The starting design was a 63-residue minibinder that laid two helices, joined by a short loop, against a tyrosine-type recombinase/integrase from Eubacteriales.

Target sequence: MRKFDSYLPYVPTQKEADIFISSFSDLKPKAMVSLMYSAGLRVGEVCHLRYCDIERKNMRIHIAHSKNRSDRYALLSQKALDILTQYWFEYDRPYHWLFPKQTDPSRPIDTFYIMRHMRAHEESLGWEHRITCHSFRHAFGTHLYENGTDLLTIKNLMGHKSLNSTLIYIHLASYQARNVLSPFDRIGGGSIE

Starting design: MSKSDKKIKKRALKKLKKRYREVLKILEDVEDNSGGKVDPEIIVLLWHPLDTLEEQIHKIEKL

In silico complex, binder last:
Amino acid sequence: MRKFDSYLPYVPTQKEADIFISSFSDLKPKAMVSLMYSAGLRVGEVCHLRYCDIERKNMRIHIAHSKNRSDRYALLSQKALDILTQYWFEYDRPYHWLFPKQTDPSRPIDTFYIMRHMRAHEESLGWEHRITCHSFRHAFGTHLYENGTDLLTIKNLMGHKSLNSTLIYIHLASYQARNVLSPFDRIGGGSIE
Amino acid sequence: MSKSDKKIKKRALKKLKKRYREVLKILEDVEDNSGGKVDPEIIVLLWHPLDTLEEQIHKIEKL
């Protein structure tokens, strides 16, 4: 693991992600980062979310097709929904683009909006600059893998067409966080205590 | 900062942001369509040019 650290992207820990997200005072960047981390969304996917893409009834987010027209459904975390709801009311209930451009609400917000806010937020926390627009999507995949989610599930949640794209989370994961329990040791006691 | 310097700054930012969007689209396409043909460590390294562009944009915006 350590031999590959010099070229691997930084992945915030679960604690660092929680601190970074919870300490935003502005609900708009807070909601955007919450969605990237809780649902594994790309920055462009967050920027292009529409109000109707948030499916509260089924607790999922519709991610419209990319170039090959393969739609997917991402997780809608209850924590992210709570933050998103506060944002929605605070920002006068946007009804088309969930995050509209301030100067032209008929257009989605620019990716550079969130890039600037994340960088300024790092600086306000006194952190070295390590968080990029992909850090929270990487953290979603990595933390799911560390917590025992299978790669096929992660692949589907992130919209990867091949497991090869998902294999990076094996390399990003902390060795200490991966515990394999023999099925024999799960009988009667592995899930309790 | 002179009017000429502000114009150079705006032009540089516009070009860097355009390149950032172009690189981002390429990286997302590769991530979506790697098809098992690209080493996952190489896929990770393809994000380095994007991070470099982000840093250049940040530094110029602060001038």

On the first helix, binder Tyr20 rested against target Phe112 and Met115, while binder Glu31 formed salt bridges with target Arg42 and Arg137. The loop hydrogen-bonded to target Ser162, Asn164 and Ser165. The second helix ran from target Leu167 and Ile168, past His134 and His138, to Arg116 and Arg119.

All structures and binding outcomes here are predictions from modeling, not measurements.

## Mutant 1: Leu50Phe

Leu50Phe ranked far worse than the starting design. The binder's leucine had only grazed target Cys133 and His134, and with phenylalanine the model could not place the binder reliably. A rigid ring may not fit here, though such light contacts do not establish the cause.

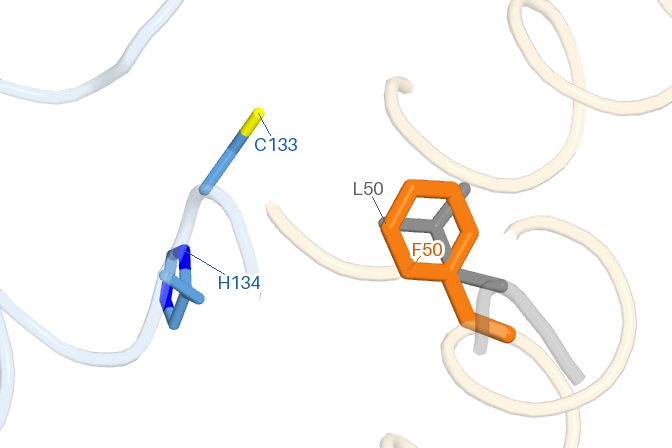
Leu50Phe beside target Cys133 and His134, with the old side chain gray, the new one orange and target residues blue. Each close-up shows one of several predicted models, with close polar atoms joined by dashes; only those that persist from model to model count as bonds in the text.

## Mutant 2: Tyr20Val

Tyr20Val was a far poorer predicted binder than the starting design. The tyrosine had lain against target Phe112 and Met115, whereas the mutant had no dependable docked arrangement. Valine is probably too short to cover this hydrophobic patch.

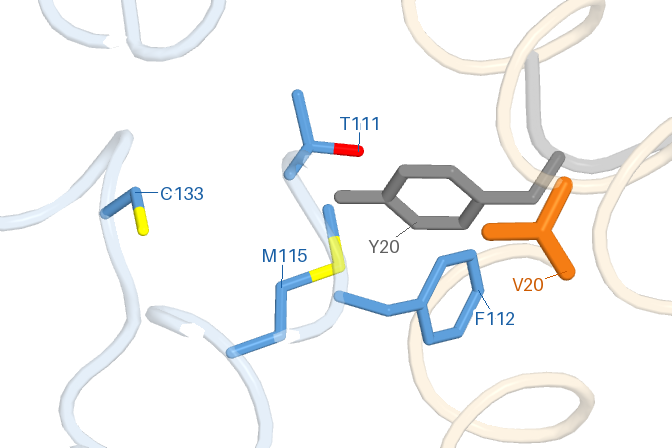
Tyr20Val with target Thr111, Phe112, Met115 and Cys133.

## Mutant 3: Leu45Gly

Leu45Gly was predicted to stabilize the complex and became the current lead. The leucine had leaned on target Tyr7, which glycine only brushed, and binder Gly36 lost its backbone hydrogen bond to target Ser162. These losses do not explain the gain, although removing the side chain may have eased crowding.

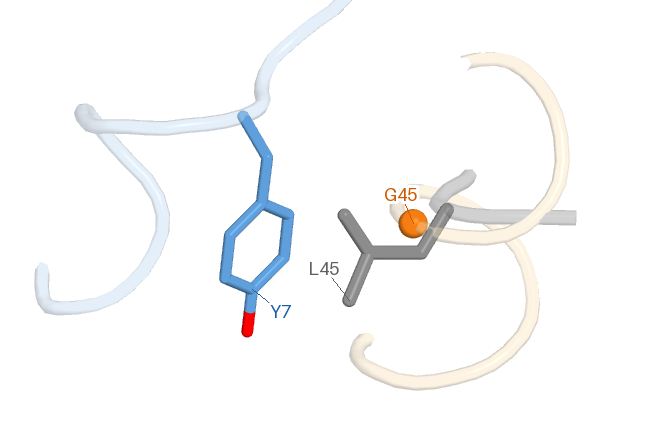
Leu45Gly next to target Tyr7.

## Mutant 4: Ser2Gly and Lys17Arg

Together, Ser2Gly and Lys17Arg were predicted to be neutral and were not kept. Binder position 2 made no lasting target contact in either form. Arginine, like lysine, lay against target Phe112 and held a positive charge near target Arg116, preserving the local chemistry.

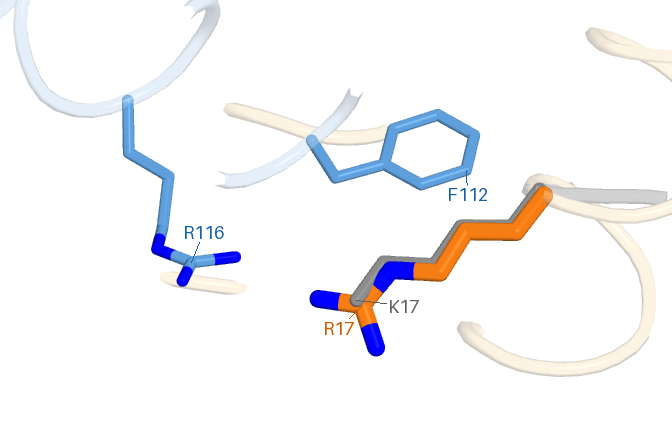
Lys17Arg with target Phe112 and Arg116.

## Mutant 5: Glu28Gln and Glu41Arg

Glu28Gln with Glu41Arg ranked worse than the current lead. Glutamine still lay against target Arg42, while arginine lost the glutamate's faint contact with target Phe4. Binder His58 also lost a hydrogen bond to target Glu123. Both edits made the binder more positive, perhaps unhelpfully on this arginine-rich surface, but neither was tested alone.

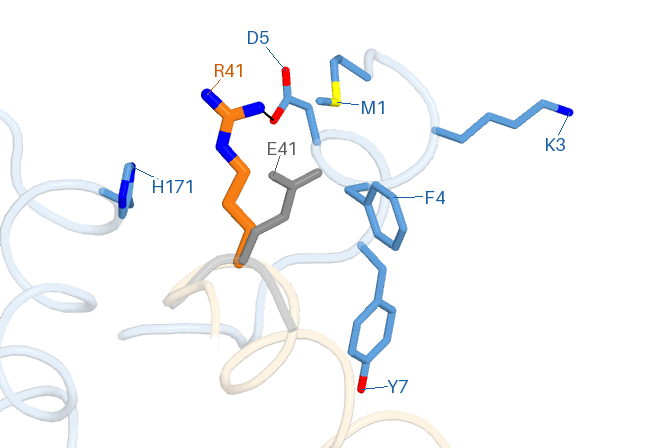
Glu41Arg with target Met1, Lys3, Phe4, Asp5, Tyr7 and His171.

## Mutant 6: Glu54Ile

Glu54Ile was predicted to bind far more weakly than the current lead. Glutamate had touched target Met115 and Thr132, and isoleucine kept only Met115. Farther away, contacts rearranged around the loop, and binder Glu31 lost its salt bridge to target Arg42. A branched, nonpolar side chain may sit badly in this partly polar site, shifting the whole binder.

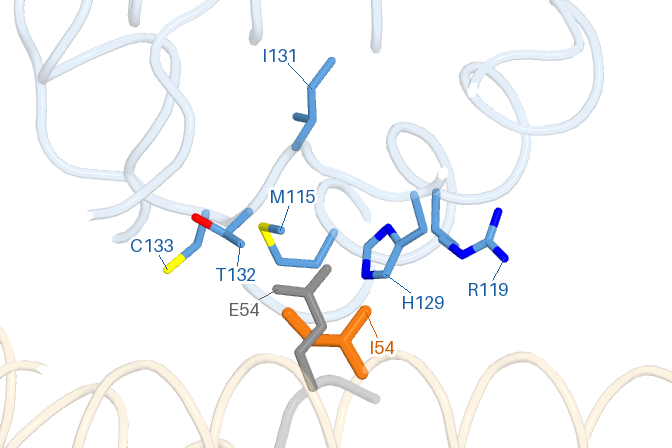
Glu54Ile among target Met115, Arg119, His129, Ile131, Thr132 and Cys133.

## Mutant 7: Trp47Tyr

Trp47Tyr gave a better predicted binder, which took over as the current lead. Tyrosine kept tryptophan's contacts with target His134 and His138 and added Pro9. Binder Tyr20 gained a hydrogen bond to target His134, although binder Glu31 let go of target His160. The smaller ring plausibly let the helices settle more closely.

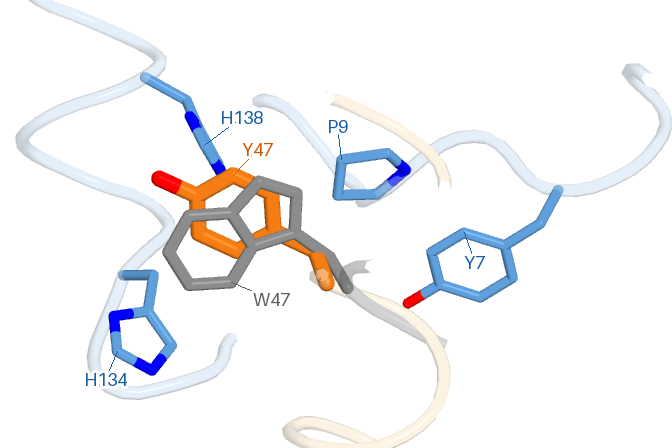
Trp47Tyr with target Tyr7, Pro9, His134 and His138.

## Mutant 8: Lys17Arg and His58Leu

Combining Lys17Arg with His58Leu left the ranking about level, so the current lead stood. Binder position 17 kept its contacts. Leucine exchanged histidine's hydrogen bonds to target Arg119 and Glu123 for nonpolar contact across Met115, Arg116 and Arg119, while binder Lys62 paired with target Glu123. The gains and losses may have canceled.

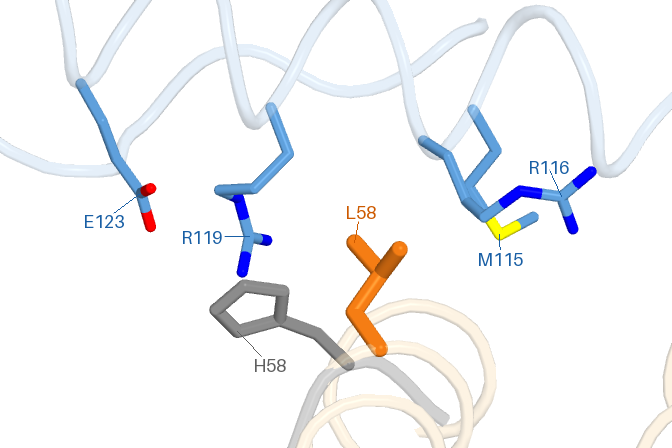
His58Leu with target Met115, Arg116, Arg119 and Glu123.

## Mutant 9: Lys62Arg

Lys62Arg was predicted to be neutral and was set aside. Arginine formed a salt bridge with target Glu123, where lysine had made no persistent contact. An ion pair at the helix end probably adds little when water competes for both charges.

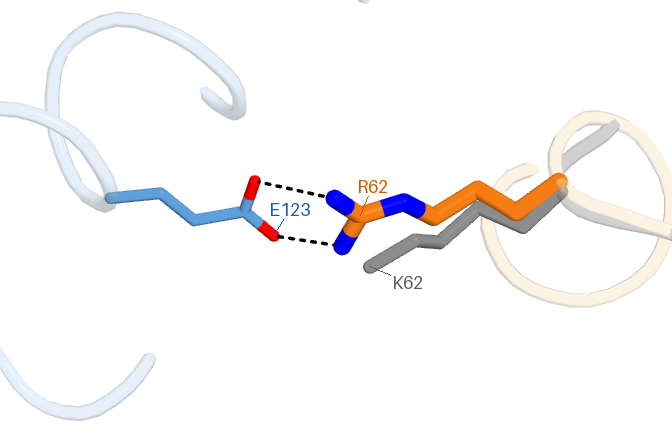
Lys62Arg near target Glu123.

## Mutant 10: Glu31Gln

Glu31Gln was predicted to destabilize the complex relative to the current lead. Glutamate's salt bridges to target Arg42 and Arg137 and its backbone hydrogen bond to target Ser165 gave way to glancing contacts. Since glutamine is similar in size, the missing negative charge was the likely cause.

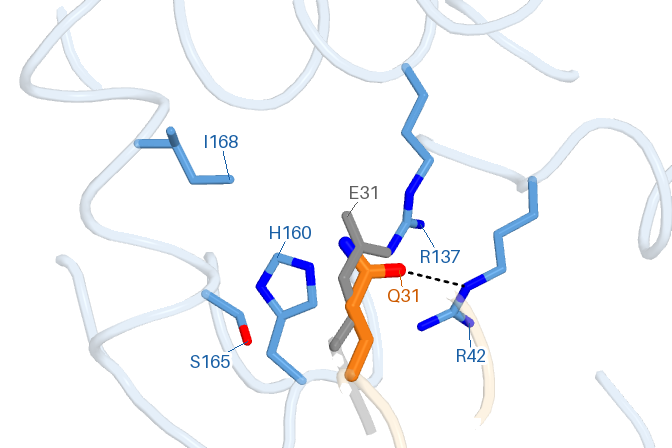
Glu31Gln with target Arg42, Arg137, His160, Ser165 and Ile168.

## Mutant 11: Lys17Arg

On its own, Lys17Arg ranked about the same as the current lead and was dropped. Either side chain lay along target Phe112, and either placed like charge close to target Arg116.

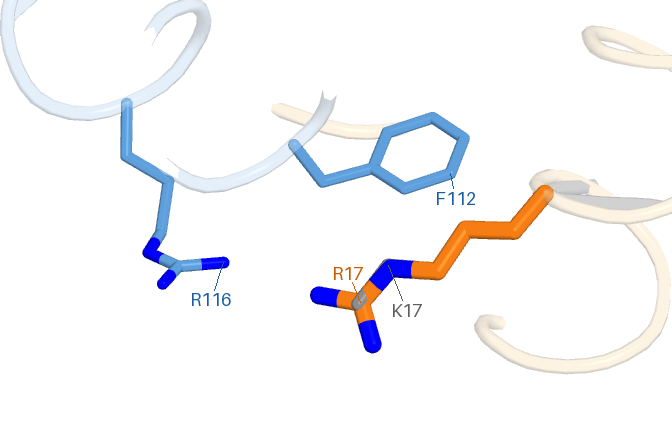
Lys17Arg beside target Phe112 and Arg116.

## Mutant 12: Glu28Asn and Val44Ile

Glu28Asn with Val44Ile was predicted to bind more tightly, and the pair became the current lead. Asparagine hydrogen-bonded to target Arg42, which glutamate had merely rested against. Isoleucine kept valine's contacts with target Pro9 and Ile168 and traded Leu8 for His171. Binder Glu31 also regained its hydrogen bond to target His160. Better polar geometry, fuller hydrophobic contact or both could account for the gain.

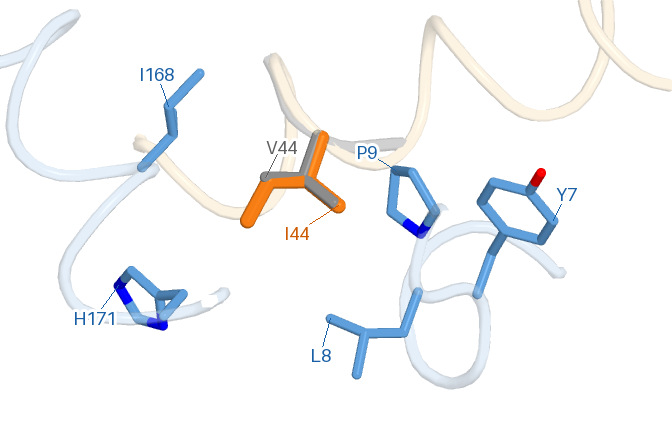
Val44Ile with target Tyr7, Leu8, Pro9, Ile168 and His171.

## Mutant 13: Lys17Arg and Pro40Ile

Lys17Arg with Pro40Ile was predicted to be deleterious, leaving the current lead in place. Binder position 17 behaved as before. Proline had nestled against target Asn164, Leu167, Ile168 and His171, but isoleucine retained only Leu167 and Ile168. Proline's compact ring may suit both this surface and the start of the binder's second helix.

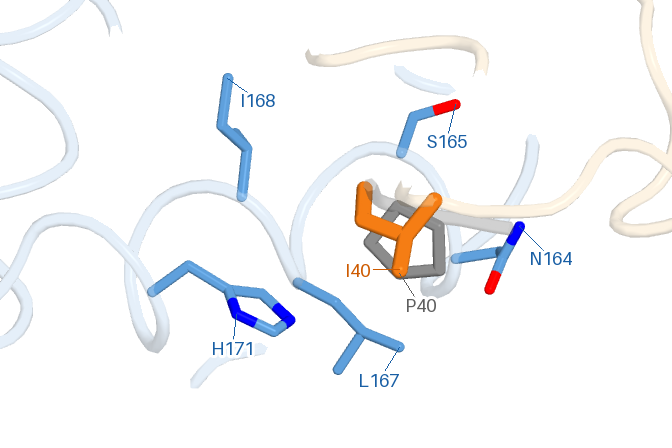
Pro40Ile with target Asn164, Ser165, Leu167, Ile168 and His171.

## Mutant 14: Lys17Arg

Lys17Arg alone, now on the updated lead, was again predicted to be neutral and was not kept. Its contact with target Phe112 and proximity to target Arg116 were unchanged. This result points to Pro40Ile as the source of the previous mutant's decline.

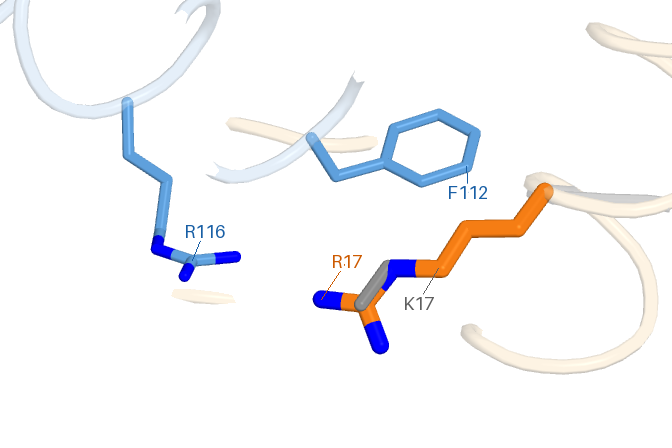
Lys17Arg alongside target Phe112 and Arg116.

## Mutant 15: Arg21Leu

Arg21Leu ranked about even with the current lead and did not replace it. Both side chains lay against target Phe112, though binder Glu54 lost a hydrogen bond to the backbone of target Cys133. The arginine's starting salt bridge to target Asp110 was already absent, so its hydrocarbon portion was probably what mattered.

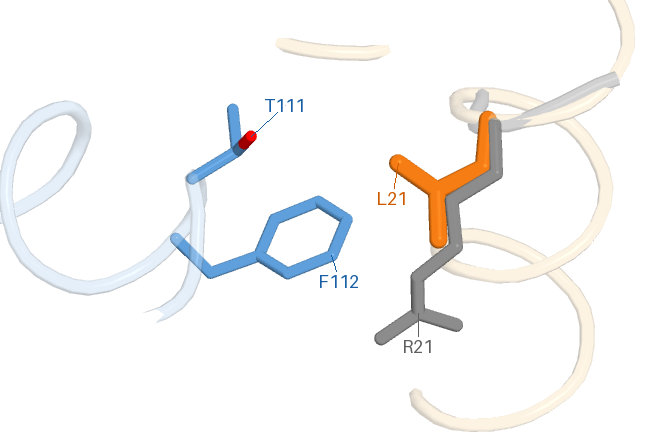
Arg21Leu with target Thr111 and Phe112.

## The final design

The best design overall was mutant 12, carrying Glu28Asn, Val44Ile, Leu45Gly and Trp47Tyr. It ranked far better than the start, and its interface was predicted with confidence.

Final design: MSKSDKKIKKRALKKLKKRYREVLKILNDVEDNSGGKVDPEIIIGLYHPLDTLEEQIHKIEKL

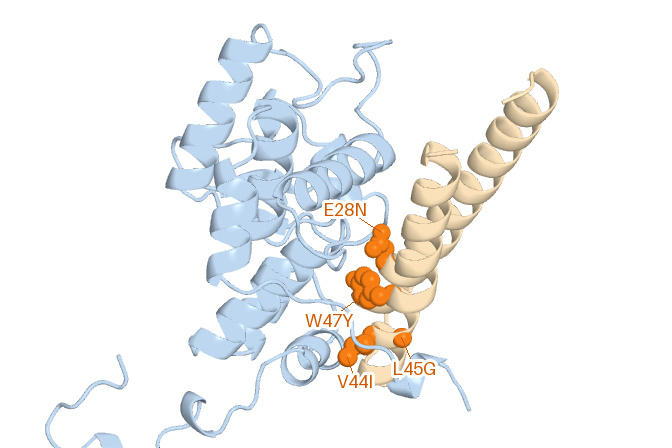
The final complex, with the target pale blue, the binder pale orange and side chains that differ from the start as orange spheres.

## What the predictions favor

The predictions favored a large aromatic at binder position 20 over target Phe112 and Met115, a negative charge at 31 facing target Arg137, and glutamate at 54 beside target Thr132 and Cys133. Along the binder's second helix, they preferred proline at 40 against target Leu167 and Ile168, glycine over leucine at 45, and tyrosine over tryptophan at 47, against target His134 and His138. Binder Asn28 and Ile44 were supported only as a pair.

The edits to avoid in these models were shrinking binder Tyr20, enlarging Leu50 to phenylalanine, neutralizing Glu31, putting isoleucine at 40 or 54, and combining Glu28Gln with Glu41Arg. Binder positions 2, 17, 21, 58 and 62 tolerated the substitutions tried, without predicted benefit.